Substitutions in a minibinder against a carboxymuconolactone decarboxylase-like protein

Our target is a carboxymuconolactone decarboxylase-like domain-containing protein from Alphaproteobacteria.

Target sequence: MGNSDRKAEDEAGGTANVAPLAVEQMDGVSDIVELAQRFSGYVPTSYRIMARKPNILRAFNGLIGAVMREPGEVALETKWLTAHAVSTAAGCRYCQAHTAANGAKVGLSADKIEALLNYEESDFYTPSERAVVALALAAGQVPNSSTREHFDALRVHFSDDAIVEIVAVISLFGWLNRWNDTLASDLEAAPHAFARAHLAPAGWNAGKHAR

Starting minibinder: NEDIFSPEDYKVFREFYLKFKKAREAAGDVGEPSFDDLMEMLEEYKKKDPKRAKKMKKLIFLYWIAV

Computed backbone of the complex, before any changes:
């Protein structure tokens, strides 16, 4: 799937509305490229498009650092659950696949991921996770349907600082949801395979993010 | 990932990270630490607590998956 898949995708034409840079064209952000390849095995299509404006990618990578990499009060698994829920609400099929696959990498069980839309009743979810999912699903809609009651429920489990961390994840992925769905970013093989196995049985497909 | 990380493991990692970030800011280096900076500081921590450093390394790897 590695280099030969990238070459084949280039030859057949991708789905992205703006052509992503090849990794060889990303010298100005080689540090970001190296780490993405090391920890994910590929460079996300979202980064490869952003790299056409290196300052956008660098600023965004800094936000990733503050929101997802800096350990805070909210557990890493909960941050990725939040990201998956908001991406599901927003209908960004690319981000759904990425957040599900990354959620699994950080410890979310496939059962929990598959039960997302049954979170209110599923025994795979704790009360604090239900509060987070409820907010993320509401906040990912247009118009945004979050309410004061969502925050009352969160305050049972989370400090105000933690709630800001949760909303920061929602907002970070709101940016990514809009970015990737507007650009029809090509869904990479690894997250695509995960989504076929664990999201497609409930109706997910890659839509405009795969040919 | 079959590793089980206790609440104490996350607390120690958070304290490590924030202490390191504060020291960088005092030296005029603002912004989020680089991966290489964290690995260098982890090697210093390893001298005092190699078992904890091993767990923290695994946590750093999880936090650095691409977004």
């Amino acid at each position: 799937m590695g280099n030969s898949d990238r070459k084949a995708e280039d030859e057949a034409g991708g789905t992205a509305n703006v052509a992503p840079l090849a990794v060889e064209q990303m010298d100005g952000v080689s540090d970001i490229v190296e780490l993405a390849q090391r920890f994910s095995g590929y460079v996300p299509t979202s980064y490869r498009i952003m790299a056409r404006k290196p300052n956008i990618l660098r600023a965004f990578n800094g936000l990733i650092g503050a929101v997802m990499r800096e350990p805070g009060e909210v557990a890493l698994e909960t941050k990725w659950l939040t990201a998956h829920a908001v991406s599901t609400a927003a209908g960004c099929r690319y981000c759904q696949a990425h957040t599900a696959a990354n959620g699994a990498k950080v410890g979310l069980s496939a059962d929990k991921i598959e039960a997302l839309l049954n979170y209110e009743e599923s025994d795979f979810y704790t009360p604090s996770e239900r509060a987070v999912v409820a907010l993320a699903l509401a906040a990912g809609q247009v118009p945004n349907s979050s309410t004061r009651e969502h925050f009352d429920a969160l305050r049972v489990h989370f400090s105000d600082d933690a709630i800001v961390e949760i909303v920061a994840v929602i907002s970070l992925f709101g940016w990514l949801n809009r970015w990737n769905d507007t650009l029809a970013s090509d869904l990479e093989a690894a997250p695509h395979a995960f989504a076929r196995a664990h999201l497609a049985p409930a109706g997910w497909n890659a839509g405009k993010h795969a040919r | 990932n079959e590793d089980i990380f206790s609440p104490e493991d996350y607390k120690v990692f958070r304290e490590f990270y924030l202490k390191f970030k504060k020291a960088r800011e005092a030296a005029g280096d603002v912004g989020e630490p680089s991966f290489d900076d964290l690995m260098e500081m982890l090697e210093e921590y390893k001298k005092k607590d190699p078992k904890r450093a091993k767990k923290m390394k695994k946590l750093i790897f999880l936090y650095w998956i691409a977004v």

Every structure and every effect on binding we discuss is a computational prediction rather than a measurement.

1. We begin in the binder's third helix, changing tryptophan 64 to tyrosine, and the modelled interface is about as good as before. Tyrosine keeps the packing against target Phe39 and Arg69 and adds Leu35, so it seems an adequate aromatic replacement. A tie is not carried forward, and the starting design remains the current lead.

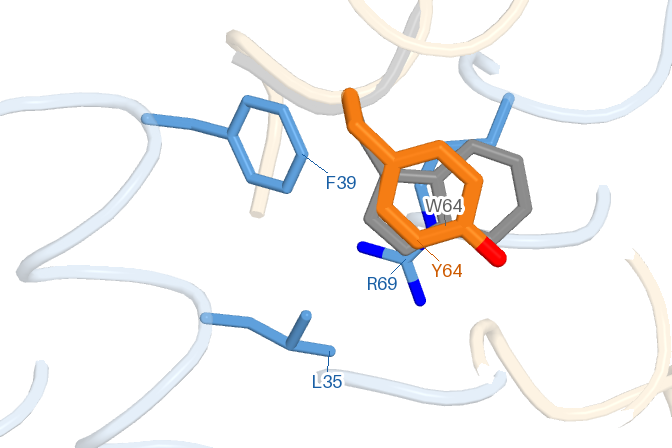
Tryptophan 64 to tyrosine, with the old side chain in gray, the new one in orange, and target Leu35, Phe39 and Arg69 in blue. Each close-up shows one of several predicted models, with close polar atoms joined by dashes; the text goes by what most predictions agree on, which may be fewer bonds.

2. In the first helix we change leucine 18 to aspartate, and the variant is predicted to bind far worse. Leucine only grazes target Glu70, and the aspartate cannot be placed reliably. Repulsion between two acids is plausible, but we have no dependable contacts to confirm it.

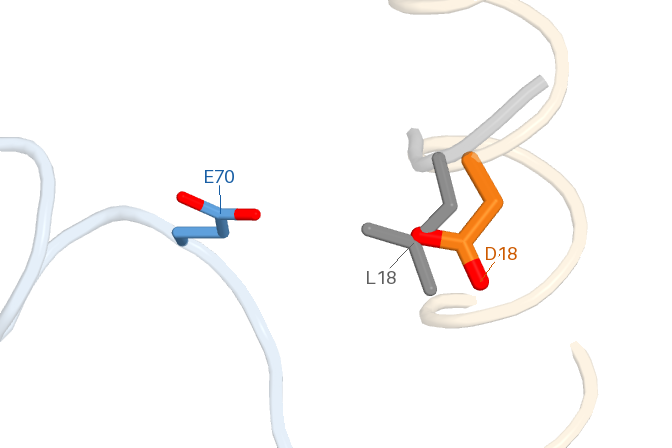
Leucine 18 to aspartate, shown with target Glu70.

3. Alanine 66 to arginine, in the binder's C-terminal tail, is disfavored by the calculation. Alanine sits against target Ala36 and Pro44, with backbone hydrogen bonds to Ser40 and Asn102. Arginine reaches target Leu35 and Tyr47, but gives up Pro44 and the Ser40 bond and brings its positive charge near Arg69. Binder Val67 also loses its backbone bond to target Tyr47. Bulk and charge probably outweigh the polar contacts gained elsewhere.

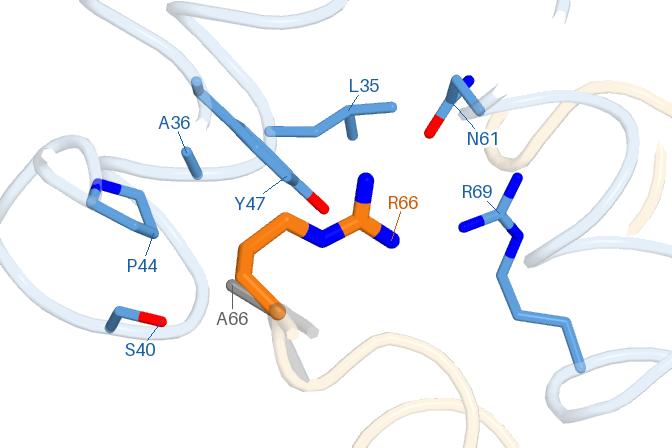
Alanine 66 to arginine among target Leu35, Ala36, Ser40, Pro44, Tyr47 and Arg69.

4. At the binder's other end, asparagine 1 to tryptophan is expected to hurt. Asparagine just brushes target Lys105, and tryptophan finds no lasting partner. Binder Glu32 also comes away from target Gly65, but these small changes do not really explain the result.

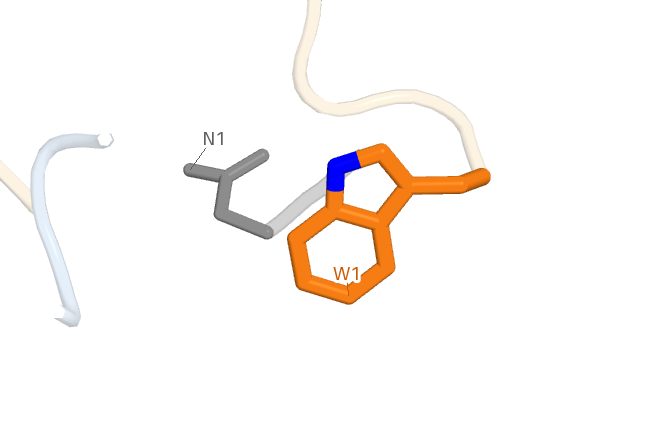
Asparagine 1 to tryptophan, with the old binder overlaid on the new pose and no target residue near enough to draw.

5. Tyrosine 63 to phenylalanine, in the third helix, is computed to be about neutral, so the current lead stands. Both rings rest against target Arg69, Pro71 and Leu76, suggesting that the hydroxyl contributes little here.

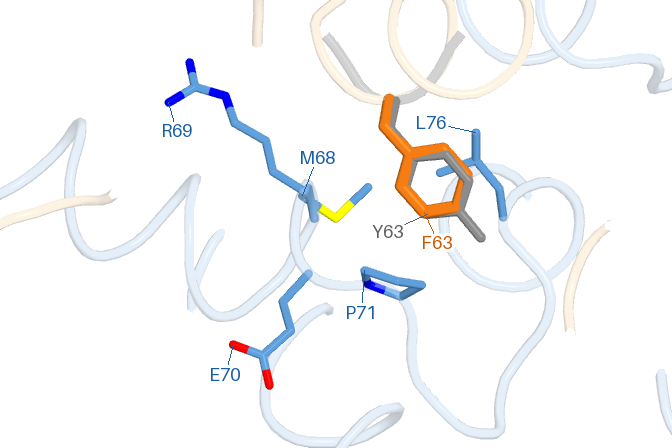
Tyrosine 63 to phenylalanine with target Arg69, Pro71 and Leu76.

6. Next door we change tryptophan 64 to valine, and the modelled interface deteriorates sharply. Valine still touches target Phe39 but no longer reaches Arg69. A short, branched side chain apparently cannot replace a broad ring, even though new contacts form elsewhere.

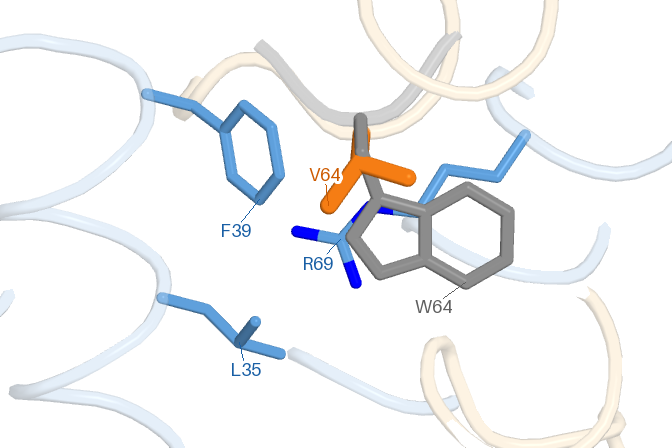
Tryptophan 64 to valine with target Leu35, Phe39 and Arg69.

7. In the tail, the variant taking alanine 66 to serine is predicted to bind better. Serine keeps the backbone bonds to target Ser40 and Asn102, stays against Pro44, trades Ala36 for Tyr47, and adds a side-chain hydrogen bond to Ser40. It seems to supply a polar partner without crowding the site. This variant becomes the current lead.

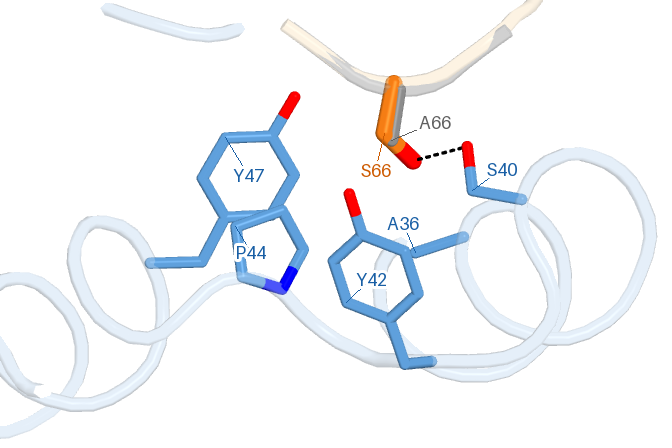
Alanine 66 to serine among target Ala36, Ser40, Tyr42, Pro44 and Tyr47.

8. Also in the tail, isoleucine 65 to leucine leaves predicted binding essentially unchanged. The side chain keeps target Asn102 and exchanges Trp80 for Lys105. In this background the two isomers appear comparable, and the current lead retains isoleucine.

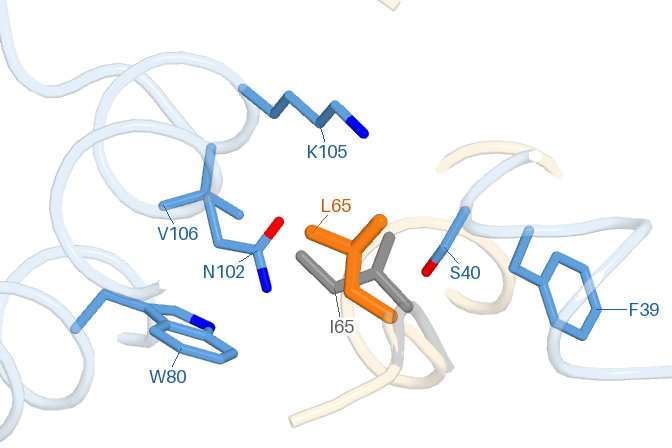
Isoleucine 65 to leucine, with target residues including Trp80, Asn102 and Lys105.

9. In the binder's second helix, phenylalanine 35 to tyrosine is favored by the calculation. Phenylalanine lies against target Leu35 and Phe39, whereas tyrosine meets Glu34, Arg38 and Phe39. A ring with a polar tip may better suit this partly charged stretch of target helix. Binder Leu18 and Glu32 also gain packing, on target Glu70 and Asn61 respectively, although binder Asp36 approaches the like charge of target Glu34. The current lead now carries both Tyr35 and Ser66.

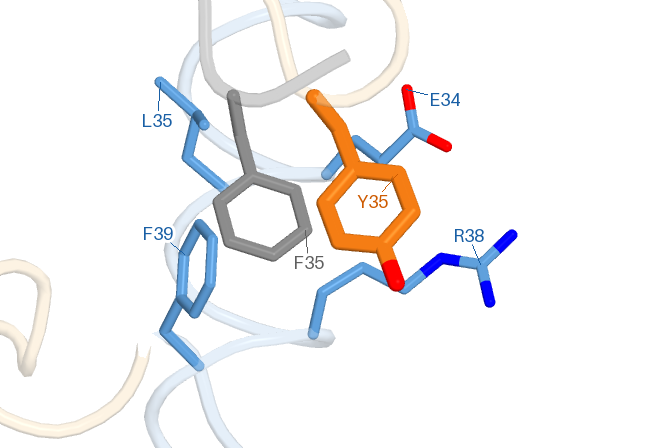
Phenylalanine 35 to tyrosine with target Glu34, Leu35, Arg38 and Phe39, the old binder overlaid on the new pose.

10. Returning to the tail, serine 66 to alanine is computed to be unfavorable. Alanine regains target Ala36 and keeps both backbone bonds, but cannot make the side-chain bond to Ser40. Binder Val67 also loses packing against target Tyr47 and Leu176. This supports a role for the hydroxyl in seating the tail, and serine stays.

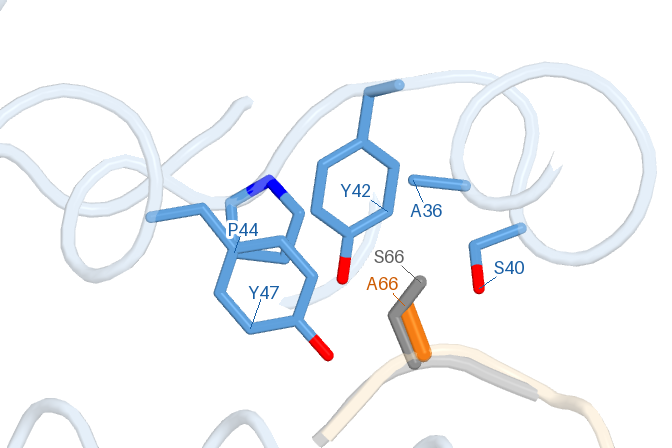
Serine 66 to alanine among target Ala36, Ser40, Tyr42, Pro44 and Tyr47.

11. Isoleucine 65 to leucine, now alongside binder Tyr35, is expected to hurt. Once again the side chain leaves target Trp80 for Lys105 while keeping Asn102. Losing an aromatic partner could be costly, but the same exchange is neutral in variant 8, and the contacts do not explain the difference.

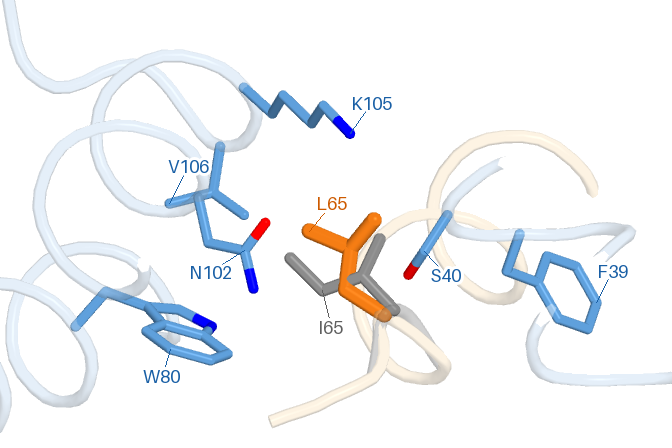
Isoleucine 65 to leucine, shown with target Trp80, Asn102, Lys105 and their neighbors.

12. With tryptophan 64 to phenylalanine in the third helix, the modelled interface deteriorates greatly. The ring keeps target Phe39 and Arg69 but loses Leu35, and binder Glu32 loses its salt bridge to target Arg69. Since tyrosine is tolerated in the starting design, this position may need extra reach or a polar group as well as a ring.

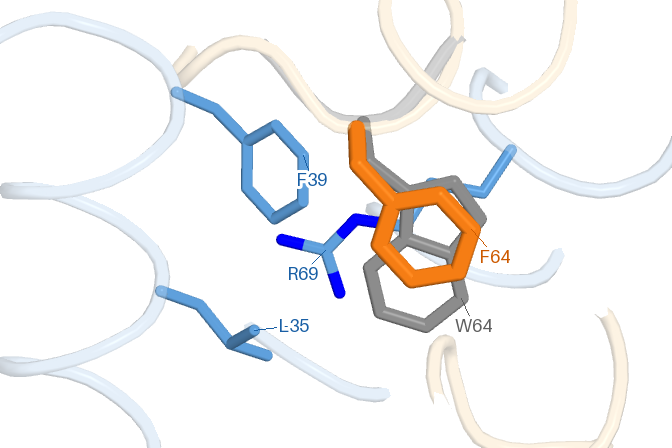
Tryptophan 64 to phenylalanine with target Leu35, Phe39 and Arg69.

13. Glutamate 32 to alanine, in the loop before the second helix, is strongly disfavored by the calculation. Glutamate lies against target Asn61 and forms a salt bridge with Arg69, while alanine holds on to nothing. Binder Leu18 and Tyr35 lose packing too, so the bridge may help position the flanking helices.

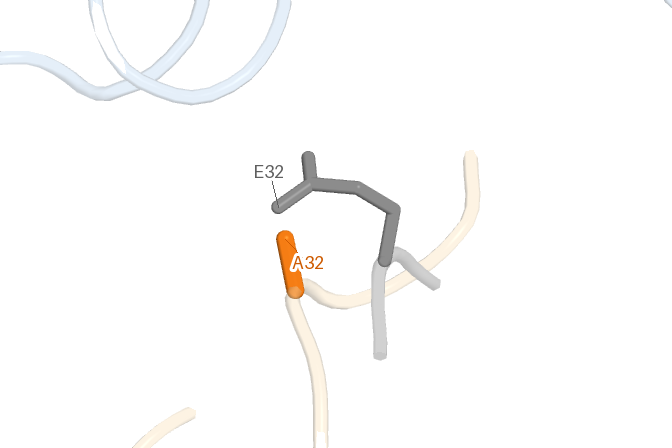
Glutamate 32 to alanine, with the old binder overlaid on the new pose and no target residue within drawing range.

14. In the third helix we change tyrosine 63 to tryptophan, and the variant is predicted to bind much worse. Tryptophan keeps target Arg69, Pro71 and Leu76, and even adds hydrogen bonds to the backbone of Met68 and Arg69. Elsewhere binder Tyr10 gains contacts, but Leu18, Glu32 and Tyr35 each lose some packing. The larger ring may shift the binder, so that local gains cost it the wider fit.

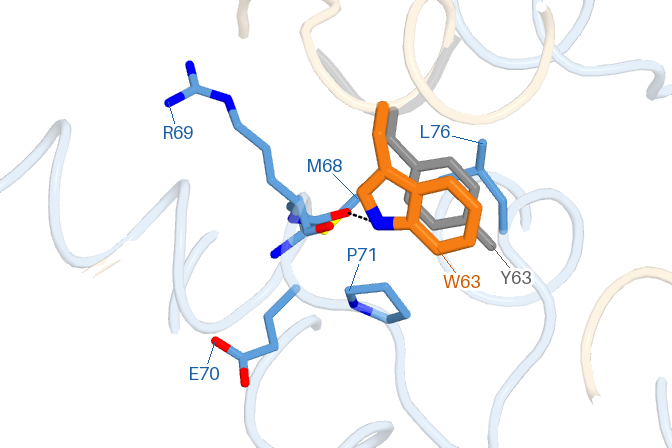
Tyrosine 63 to tryptophan with target Met68, Arg69, Glu70, Pro71 and Leu76.

15. Lysine 21 to histidine, in the first helix, is expected to hurt badly. Lysine forms a salt bridge with target Glu70, whereas histidine makes no persistent contact. Being shorter and mostly uncharged, it is probably a poor partner for that acid.

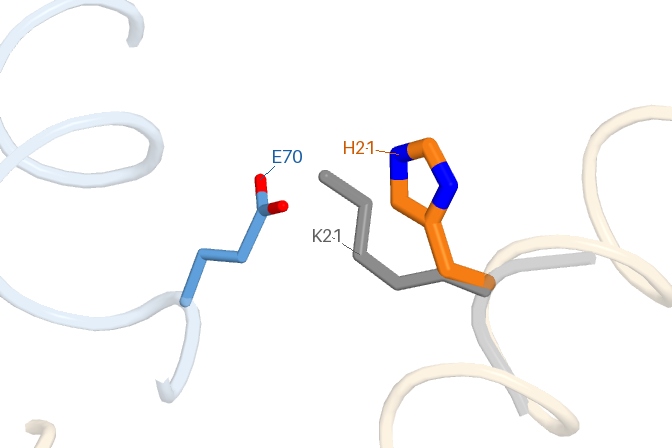
Lysine 21 to histidine, shown with target Glu70.

16. On the same helix, arginine 14 to tryptophan is computed to be highly unfavorable. Arginine lies along Pro71 and Gly72 of a target loop, and tryptophan keeps only Pro71. Binder Phe13 loses target Pro71, while binder Tyr17 and Leu18 lose target Glu70. The rigid ring may stop this helix from settling against the loop.

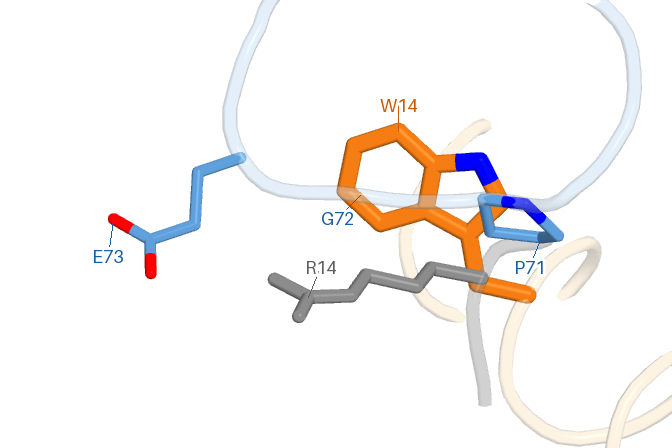
Arginine 14 to tryptophan with target Pro71, Gly72 and Glu73.

17. Back in the binder's loop we change glutamate 32 to aspartate, and the modelled interface deteriorates severely. The charge is unchanged, yet the packing on target Asn61 and the bridge to Arg69 disappear, leaving the acid near target Glu70. Taken with the alanine variant, this suggests that both charge and length matter.

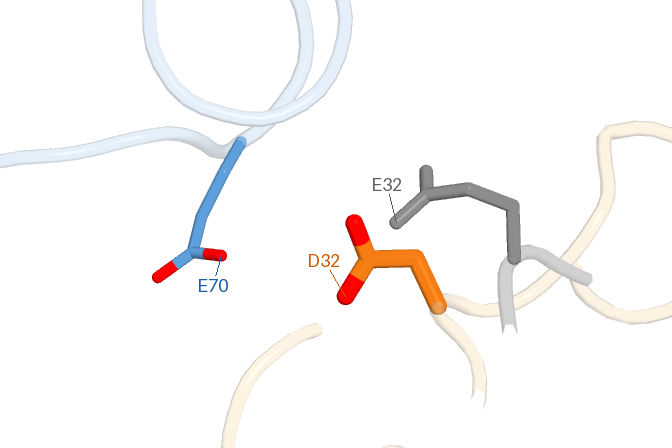
Glutamate 32 to aspartate with target Glu70, the old binder overlaid on the new pose.

The best design overall is variant 9, which combines phenylalanine 35 to tyrosine with alanine 66 to serine. Its interface is modelled with confidence, and it is predicted to bind far better than the start.

Final sequence: NEDIFSPEDYKVFREFYLKFKKAREAAGDVGEPSYDDLMEMLEEYKKKDPKRAKKMKKLIFLYWISV

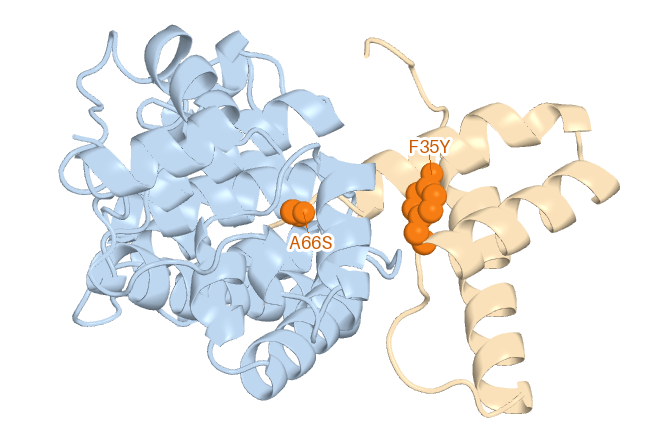
The final complex, with the target in pale blue, the binder in pale orange, and the substituted side chains Tyr35 and Ser66 as orange spheres.

So what does this target want from a binder? Around target Arg69, Glu70 and Pro71, the predictions favor complementary charges with enough reach: glutamate at binder position 32 and lysine at 21. They also prefer arginine at 14 and leucine at 18, packed against that target loop.

They favor particular aromatic rings on the binder: tyrosine at 35 against target Glu34, Arg38 and Phe39, tyrosine or phenylalanine at 63 against target Pro71 and Leu76, and tryptophan, or perhaps tyrosine, at 64 spanning target Leu35, Phe39 and Arg69. In the tail, they favor isoleucine at 65 against target Trp80 and a small serine at 66 bonded to target Ser40. Binder Val67 nestles among target Tyr47, Ile64, Trp80, Phe173 and Leu176, although no variant tests it.

The predictions argue against shortening or neutralizing the salt-bridging side chains, and against aspartate at binder position 18, arginine at 66, valine or phenylalanine at 64, and tryptophan at 1, 14 or 63.